# Designing a minibinder against an ArsR/SmtB family transcription factor

The target is an ArsR/SmtB family transcription factor from uncultured Roseobacter sp.

Target sequence: MAENDIFRALADPTRRAIFEKLAAGSMNASALRKGMEISQPAMSQHLSILRDAKLVRQERQGRFVNYEVDPEGLTLIVHWLAKYHTFWPSRIADLKVLLKEIDQ

Starting binder sequence: SEVEEILSLLRKTRDSVRRKLREAEAEGAPPDVIQLLTDKIDLLEVMIDTSERHAHNPELVRKAVAFVIGARRLGFSYAALGLLARRAFKELQ

Predicted complex (target, then binder):
């Protein structure tokens, strides 16, 4: 249920990019659109989907609306990933692949 | 042991990336390069800390490593991985 909402919300690369920007710090919709080639209505729809999935939340700052990662959304992502990765054996070889990427 | 092998690999990589950060700082690298290296070190330090605290429970260490590997395969940045890993490893207790 909530797991399906998270999967669907994060299946879109644009929504993943929005989430990544917000992970670095809260910002308003105009700031999010910088460097992205999407319209204001499209950004609004993406944010609505992320908010409905509990991955982001909005916070009013005076007359401006900022978005931030929802702490409960982080928990939901963690649980979702843990469920889907329990059947993938964690191996030293897979760790070495990741570490080689990191050390580039 | 498996946990000691994981820790050895993590520490070796952290030390290598720390050296790259020092070199980048000395060369006046752009802020985004400095930030990327910093994010990588932060992730490695989270993984090392978790593995050290749970060294007596290899299954938990494997689970934590698998979580990071899986999240990276989904395309999350190193900055986001650090955030996710901190939350995940808090929840593992």
């Amino acid at each position: 249920m909530a797991e399906n909402d998270i999967f669907r919300a994060l299946a879109d690369p644009t929504r993943r990019a929005i989430f990544e920007k917000l992970a670095a710090g809260s910002m308003n919709a105009s700031a999010l659109r910088k460097g992205m080639e999407i319209s204001q209505p499209a950004m609004s729809q993406h944010l609505s989907i992320l908010r409905d999935a509990k991955l982001v939340r909005q916070e009013r700052q005076g007359r401006f609306v900022n978005y931030e990662v929802d702490p409960e959304g982080l928990t939901l992502i963690v649980h979702w990933l843990a469920k889907y990765h329990t059947f993938w054996p964690s191996r030293i070889a897979d760790l070495k692949v990741l570490l080689k990427e990191i050390d580039q | 042991s498996e946990v000691e092998e994981i820790l050895s690999l993590l520490r070796k990589t952290r030390d290598s990336v720390r050296r790259k950060l020092r070199e980048a700082e000395a060369e006046g690298a752009p802020p985004d390069v400095i930030q990327l290296l910093t994010d990588k070190i932060d992730l490695l330090e989270v993984m090392i800390d978790t593995s050290e605290r749970h060294a007596h429970n290899p299954e938990l260490v494997r689970k934590a490593v698998a979580f990071v590997i899986g999240a990276r395969r989904l395309g999350f940045s190193y900055a986001a991985l650090g955030l996710l890993a901190r939350r995940a490893f808090k929840e593992l207790q």

All structures and effects on binding here are computed predictions, presumably reasonable guesses but not measurements.

## Candidate 1: I6→F, A71→S, A80→K

Problem. In the starting binder, I6 packs against target I92 and L95, A71 grazes target L81, and A80 rests on target E20. Evaluate the effect of I6→F, A71→S and A80→K on predicted affinity.

Solution. No discernible effect is predicted, so the starting design remains the running best. Binder F6 and S71 keep the same partners, while K80 adds target A24. The larger ring finds nothing new to touch, which may explain why it brings no evident benefit.

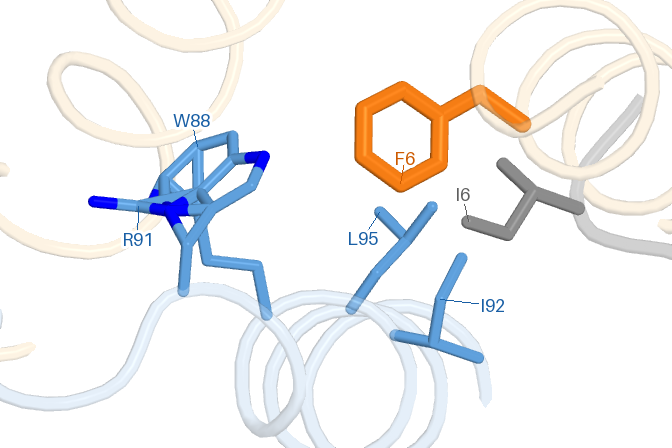
I6→F beside target W88, R91, I92 and L95, with the old side chain gray, the new one orange and target residues blue. Throughout, dashed lines are the polar contacts of just the one model drawn; the description keeps to bonds found in a majority of the models.

## Candidate 2: D39→A, L60→F, G70→F

Problem. Binder D39 in helix 2, and L60 and G70 in helix 3, have no lasting target contacts. Does the D39→A, L60→F, G70→F variant lose or gain predicted affinity relative to the running best?

Solution. It gains predicted affinity and becomes the running best, carrying all three mutations forward. Binder F70 packs against target L81, Y84, H85 and W88, while A39 and F60 remain out of contact. Covering this largely aromatic patch with a ring is the likeliest explanation, though G70→F is not tested alone.

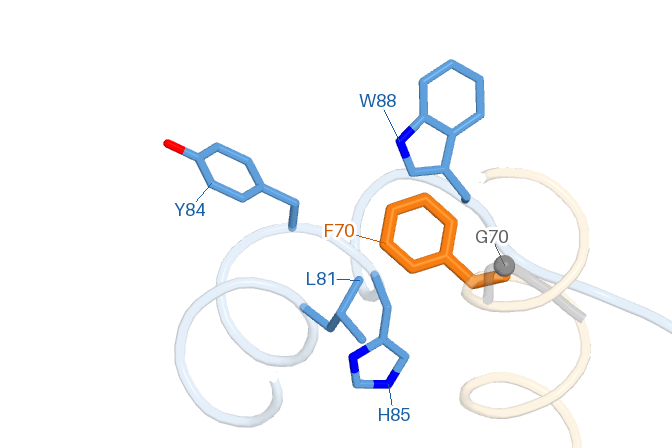
G70→F with target L81, Y84, H85 and W88.

## Candidate 3: F67→A, R87→T

Problem. Binder F67 lies against target V78 and L81. Binder R87 contacts target L74, T75 and V78, with a hydrogen bond to T75. Up, down or flat: predicted binding after F67→A and R87→T?

Solution. Flat in the prediction, and neither mutation is kept. Binder A67 only brushes target L81, and T87 retains the packing without the hydrogen bond. New contacts, from binder K63 to target H85 and binder E91 to target T75, may offset the losses.

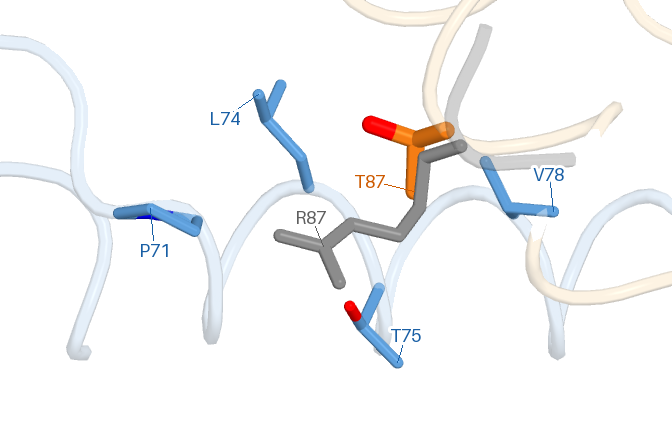
R87→T with target P71, L74, T75 and V78.

## Candidate 4: K40→T, G75→S

Problem. Binder K40 packs against target I102 and hydrogen-bonds to its backbone. G75, in a binder loop, skims target E20. True or false: K40→T with G75→S is predicted to favor binding.

Solution. False; predicted binding falls sharply, and no reliable binding arrangement emerges. The running best stands. Threonine may be too short to reach the target backbone, or the loop may need a conformation that glycine adopts more easily.

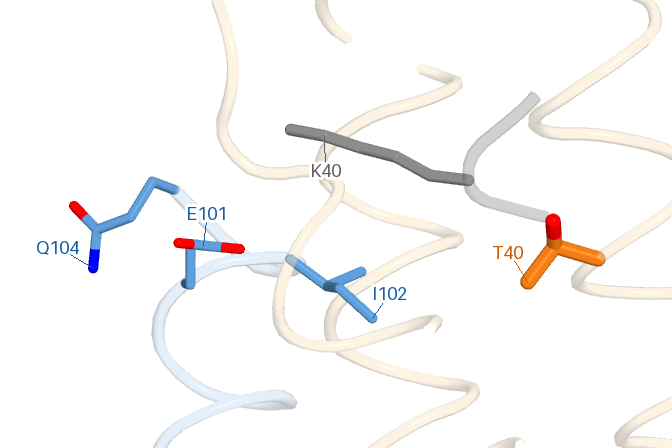
K40→T overlaid on the earlier design's pose, with target E101, I102 and Q104.

## Candidate 5: S77→M, L84→E, R87→H

Problem. Binder loop residue S77 hydrogen-bonds to target E20, including through its backbone. In binder helix 4, L84 packs against target L74 and I77, and R87 against target L74, T75 and V78. Evaluate the effect of S77→M, L84→E and R87→H on predicted affinity.

Solution. Predicted affinity decreases, and the candidate is dropped. Binder M77 and H87 have no steady partners, and E84 touches only target V78. Losing the serine's hydrogen bonds and placing a charge on a hydrophobic surface are both plausible costs.

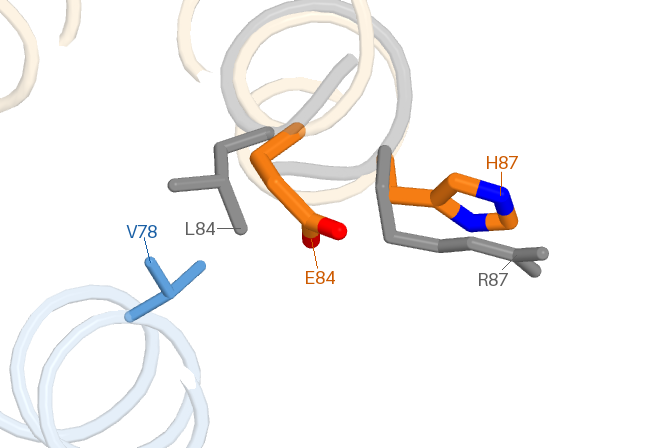
L84→E and R87→H near target V78, with the old binder overlaid on the new pose.

## Candidate 6: F70→L, A80→S

Problem. Binder F70 covers target L81, Y84, H85 and W88, while A80 lightly touches target F19, E20 and A23. Could you tell me whether F70→L with A80→S loses or gains predicted affinity?

Solution. It loses predicted affinity, so the running best is unchanged. Binder L70 reaches only target L81 and Y84, and S80 just grazes target E20. Leucine probably lacks the broad face needed to span the patch, although the serine may share the blame.

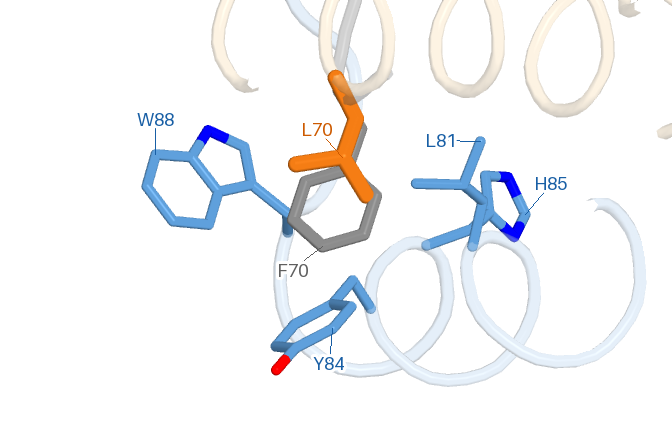
F70→L with target L81, Y84, H85 and W88.

## Candidate 7: V17→I, Y78→W

Problem. V17 in binder helix 1 touches target D103. Binder Y78 hydrogen-bonds to target E101 and packs against target I102. Up, down or flat: computed binding after V17→I and Y78→W?

Solution. Computed binding is flat, and neither mutation is adopted. Binder I17 adds target I102, while W78 packs against target L98, E101 and I102 without the hydrogen bond. Extra packing may roughly repay the lost polar interaction.

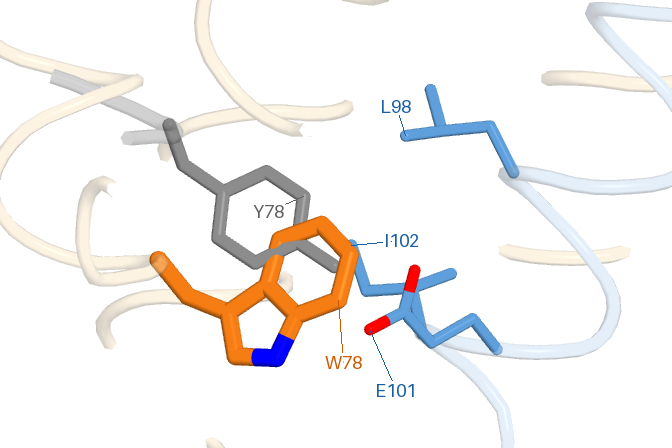
Y78→W with target L98, E101 and I102.

## Candidate 8: F76→A, E91→L

Problem. Binder loop residue F76 nestles against target F19, I77 and L81, and E91 in binder helix 4 hydrogen-bonds to target H79. True or false: F76→A with E91→L is expected to favor binding.

Solution. False; the pair is expected to weaken binding and is discarded. Binder A76 merely brushes target E20, and L91 packs against target L74 instead. A methyl group probably cannot fill the hydrophobic site that the ring occupied, and the lost hydrogen bond may also matter.

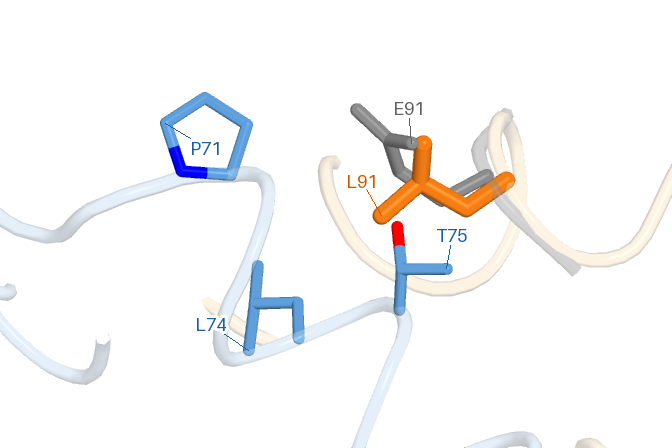
E91→L with target P71, L74 and T75, and the old binder overlaid on the new pose.

## Candidate 9: F70→Y, A79→R

Problem. Binder F70 contacts target L81, Y84, H85 and W88, and A79 in binder helix 4 sits against target A23 and A24. Evaluate the effect of F70→Y and A79→R on modelled affinity.

Solution. Modelled affinity decreases, and the running best stays. Binder Y70 keeps target L81 and W88 but exchanges Y84 and H85 for W80. Binder R79 only skims target A24. The added hydroxyl may displace the ring, and arginine may be too long to nest against two alanines.

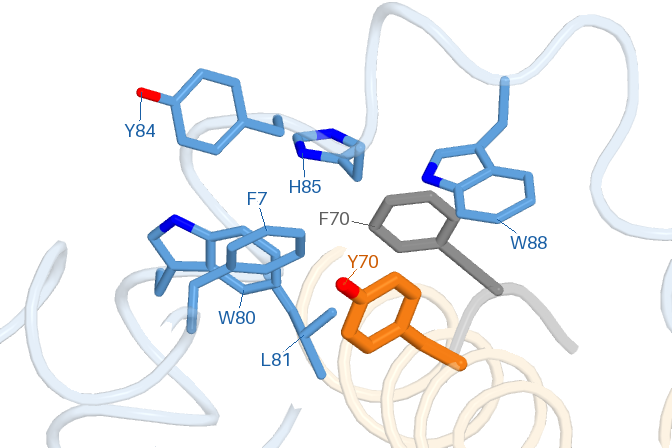
F70→Y with target F7, W80, L81, Y84, H85 and W88.

## Candidate 10: T13→W, F76→Y

Problem. T13 in binder helix 1 packs against target L99, I102 and D103, and binder F76 against target F19, I77 and L81. Does T13→W with F76→Y lose or gain predicted affinity?

Solution. It loses a great deal of predicted affinity and is set aside. With no trustworthy pose, there are no new contacts to read. Tryptophan could crowd the target's final helix, or the tyrosine hydroxyl could be stranded among nonpolar side chains.

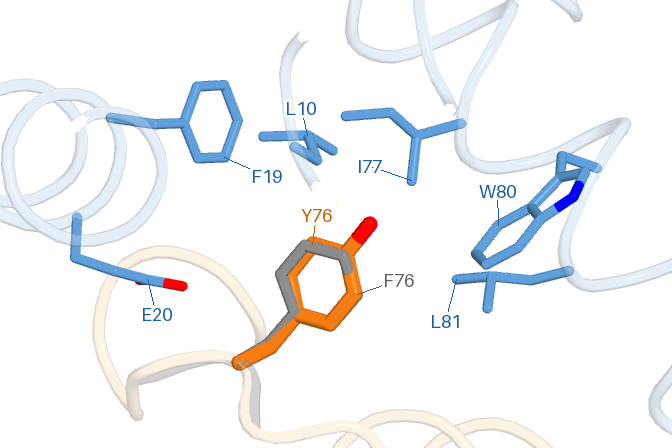
F76→Y overlaid on the earlier design's pose, with target L10, F19, E20, I77, W80 and L81.

## Candidate 11: F76→V, L83→K

Problem. Binder F76 meets target F19, I77 and L81, while L83 in binder helix 4 meets target A23, V69 and L74. Up, down or flat: predicted binding after F76→V and L83→K?

Solution. Predicted binding goes down, and neither mutation is kept. The binder shifts on the target, leaving V76 against target A23 and K83 without a steady partner. Valine may be too small for the ring's site, and lysine's charge suits the nonpolar surface poorly.

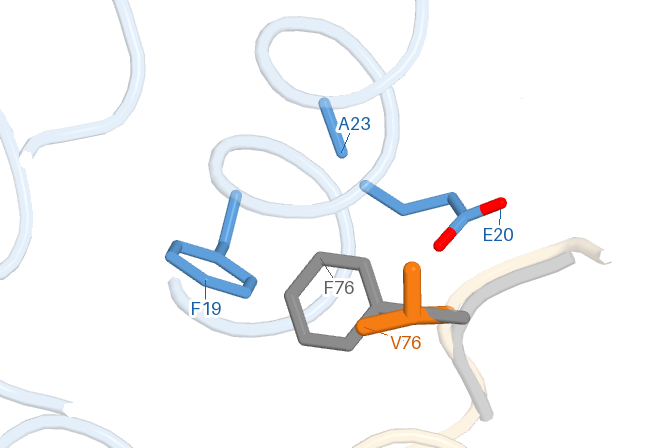
F76→V with target F19, E20 and A23, and the old binder overlaid on the new pose.

## Candidate 12: L84→A, E91→D

Problem. Binder L84 packs against target L74 and I77, and binder E91 hydrogen-bonds to target H79. True or false: L84→A with E91→D is predicted to favor binding.

Solution. False; the prediction is weaker binding, so the running best holds. Binder A84 scarcely reaches target L74, and D91 touches target H79 without a hydrogen bond. Both side chains may be too short. Together with L84→E, this suggests that binder position 84 prefers a sizeable hydrophobic residue.

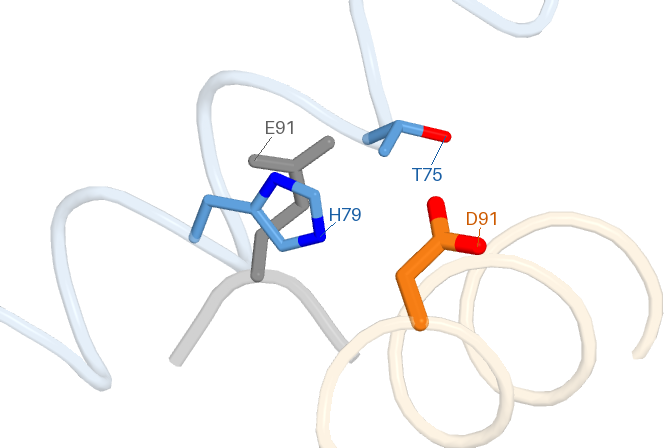
E91→D with target T75 and H79, and the old binder overlaid on the new pose.

## Candidate 13: S16→Y, A66→Q, F76→H

Problem. Binder S16 hydrogen-bonds to target D103, binder A66 grazes target H85 and S90, and binder F76 contacts target F19, I77 and L81. Evaluate the effect of S16→Y, A66→Q and F76→H on predicted affinity.

Solution. Predicted affinity decreases steeply, no dependable pose is found, and the candidate is dropped. Tyrosine and glutamine add bulk where small residues sit near the target, while histidine brings polarity to a hydrophobic site. Any of these could be responsible.

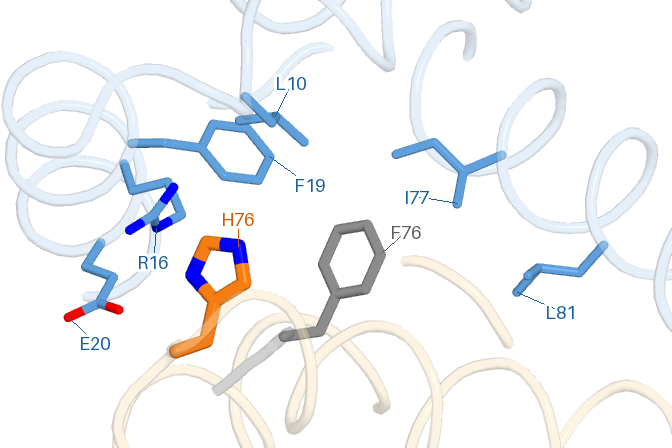
F76→H with target L10, R16, F19, E20, I77 and L81.

## Candidate 14: L83→A, E91→L

Problem. Binder L83 contacts target A23, V69 and L74, and binder E91 hydrogen-bonds to target H79. Could you say whether L83→A with E91→L loses or gains predicted affinity?

Solution. Neither gain nor loss is predicted, and the running best remains. Binder A83 keeps only target A23, while L91 picks up target L74, perhaps compensating. Since E91→L is tolerated here, F76→A becomes the likelier cause of the decline in candidate 8.

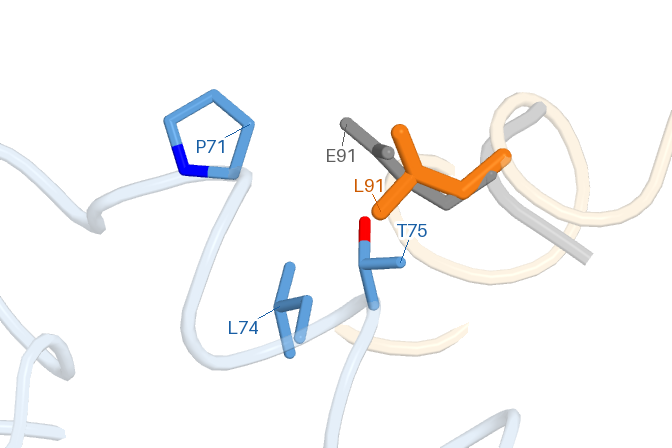
E91→L beside target P71, L74 and T75, with the old binder overlaid on the new pose.

## Candidate 15: A66→G, A79→S

Problem. A66 in binder helix 3 lightly touches target H85 and S90, and binder A79 packs against target A23 and A24. Up, down or flat: predicted binding after A66→G and A79→S?

Solution. Up, by a large predicted margin. This candidate becomes the running best, with both mutations carried forward. Binder G66 now grazes target W88 and P89, and S79 keeps both target alanines. Removing a methyl group may let helix 3 settle closer to the target loop, but these small contact changes do not explain the size of the gain or apportion it.

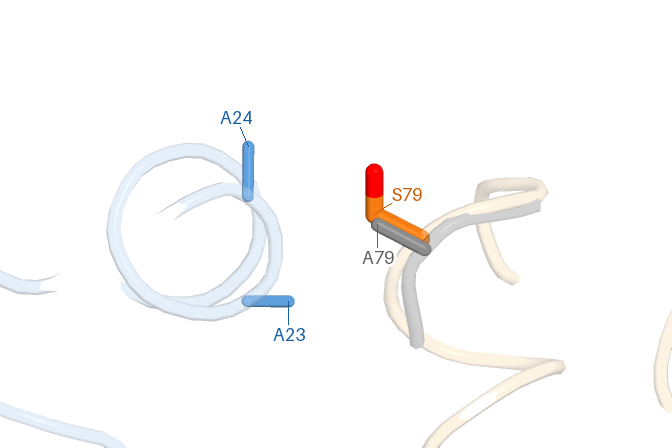
A79→S with target A23 and A24.

## Candidate 16: I41→V, R86→K

Problem. Neither I41 in binder helix 2 nor R86 in binder helix 4 has a steady target contact. True or false: I41→V with R86→K is expected to favor binding.

Solution. False; weaker binding is expected, and both mutations are discarded. The replacements also stay out of contact, so the interface offers no explanation. These conservative changes might disturb the binder's own packing.

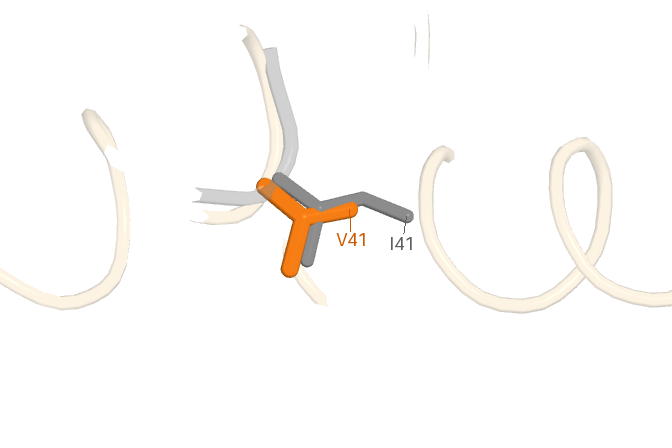
I41→V, with no target residue near enough to draw.

## Candidate 17: S79→A, L81→A

Problem. Binder S79 rests on target A23 and A24, while binder L81 has no lasting target contact. Evaluate the effect of S79→A and L81→A on computed affinity.

Solution. Computed affinity decreases, so the running best stands. Binder A79 keeps the same partners and A81 has none. Elsewhere, binder L10, F67 and I69 lose target L99, W88 and P89 respectively. The leucine may support the binder's fold, or the serine may matter in itself; this pair cannot distinguish the two.

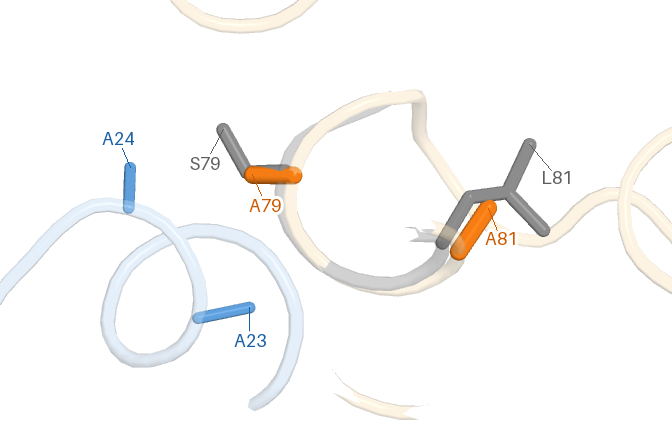
S79→A and L81→A with target A23 and A24.

## Candidate 18: G66→A, F67→A, S79→K

Problem. Binder G66 skims target W88 and P89, binder F67 packs against target L81 and W88, and binder S79 against target A23 and A24. Does G66→A with F67→A and S79→K lose or gain predicted affinity?

Solution. It loses heavily in predicted affinity and is not kept. Binder A66 only brushes target H85, A67 retains just target L81, and K79 hardly reaches target A24. Binder I69 and R73 both lose target P89. Since F67→A is tolerated in candidate 3, added bulk at binder positions 66 and 79 is suspect, although the ring's newer contact with target W88 could also count.

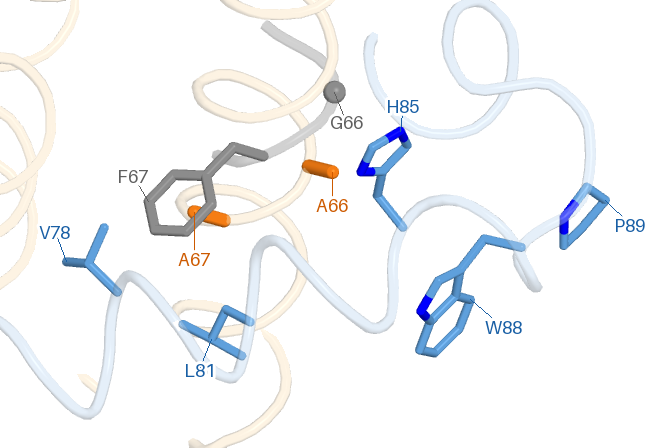
F67→A and G66→A with target V78, L81, H85, W88 and P89.

## Candidate 19: D42→N, F89→P

Problem. D42 in binder helix 2 and F89 in binder helix 4 make no steady target contacts. Up, down or flat: predicted binding after D42→N and F89→P?

Solution. Predicted binding goes up, and this becomes the running best. Neither new residue holds a target contact. Binder K63 gains target W88, binder F67 gains target V78, and binder R87 trades target V78 for P71. Proline may reshape the end of helix 4, but any effect appears indirect and cannot be assigned to one mutation.

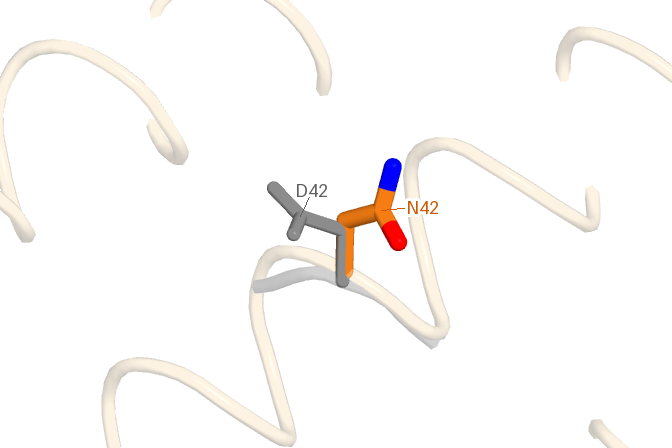
D42→N, with no target residue near enough to draw.

## The final design

Candidate 19 is the best overall, with far stronger predicted binding than the start and a confidently modelled interface. It carries D39→A, D42→N, L60→F, A66→G, G70→F, A79→S and F89→P.

Final binder sequence: SEVEEILSLLRKTRDSVRRKLREAEAEGAPPDVIQLLTAKINLLEVMIDTSERHAHNPEFVRKAVGFVIFARRLGFSYSALGLLARRAPKELQ

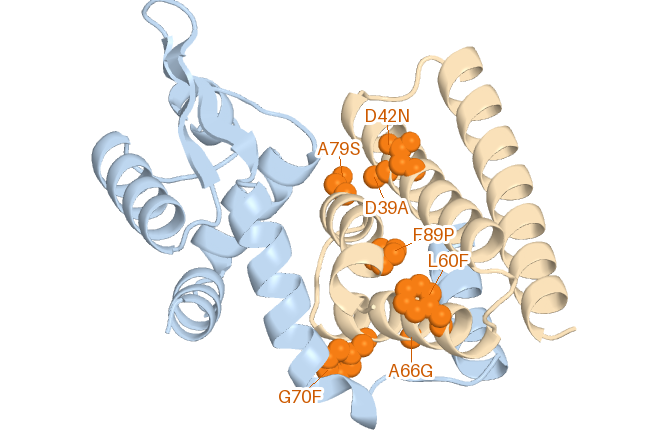
The final complex, with the target pale blue, the binder pale orange and side chains that differ from the start as orange spheres.

## What the predictions favor

The predictions favor broad hydrophobic coverage. Binder F70 spans target L81, Y84 and W88, binder F76 touches target I77, and binder L84 meets target L74 and I77. Binder I6, L10, L44, V65 and I69 cover target I92, L95, L98 and I102 between them. Phenylalanine looks preferable at binder positions 70 and 76, and leucine at 84, though every replacement comes with other mutations.

Polar contacts complete the modelled interface. Binder S16 and K20 engage target D103, binder K40 the backbone of target I102, binder R72 and Y78 target E101, binder R73 target D94, and binder S77 target E20. The hydrogen bonds from binder Y78, R87 and E91 appear more negotiable, since each is lost in a candidate with unchanged predicted affinity.

Small residues are favored where the binder approaches closely: glycine at 66, beside the target's W88 and P89 loop, and serine at 79, against target A23 and A24. The predictions argue against long side chains at those positions, charges at binder 83 or 84, and smaller or more polar replacements for the two phenylalanines. They also caution against assuming that residues outside the interface can be changed freely.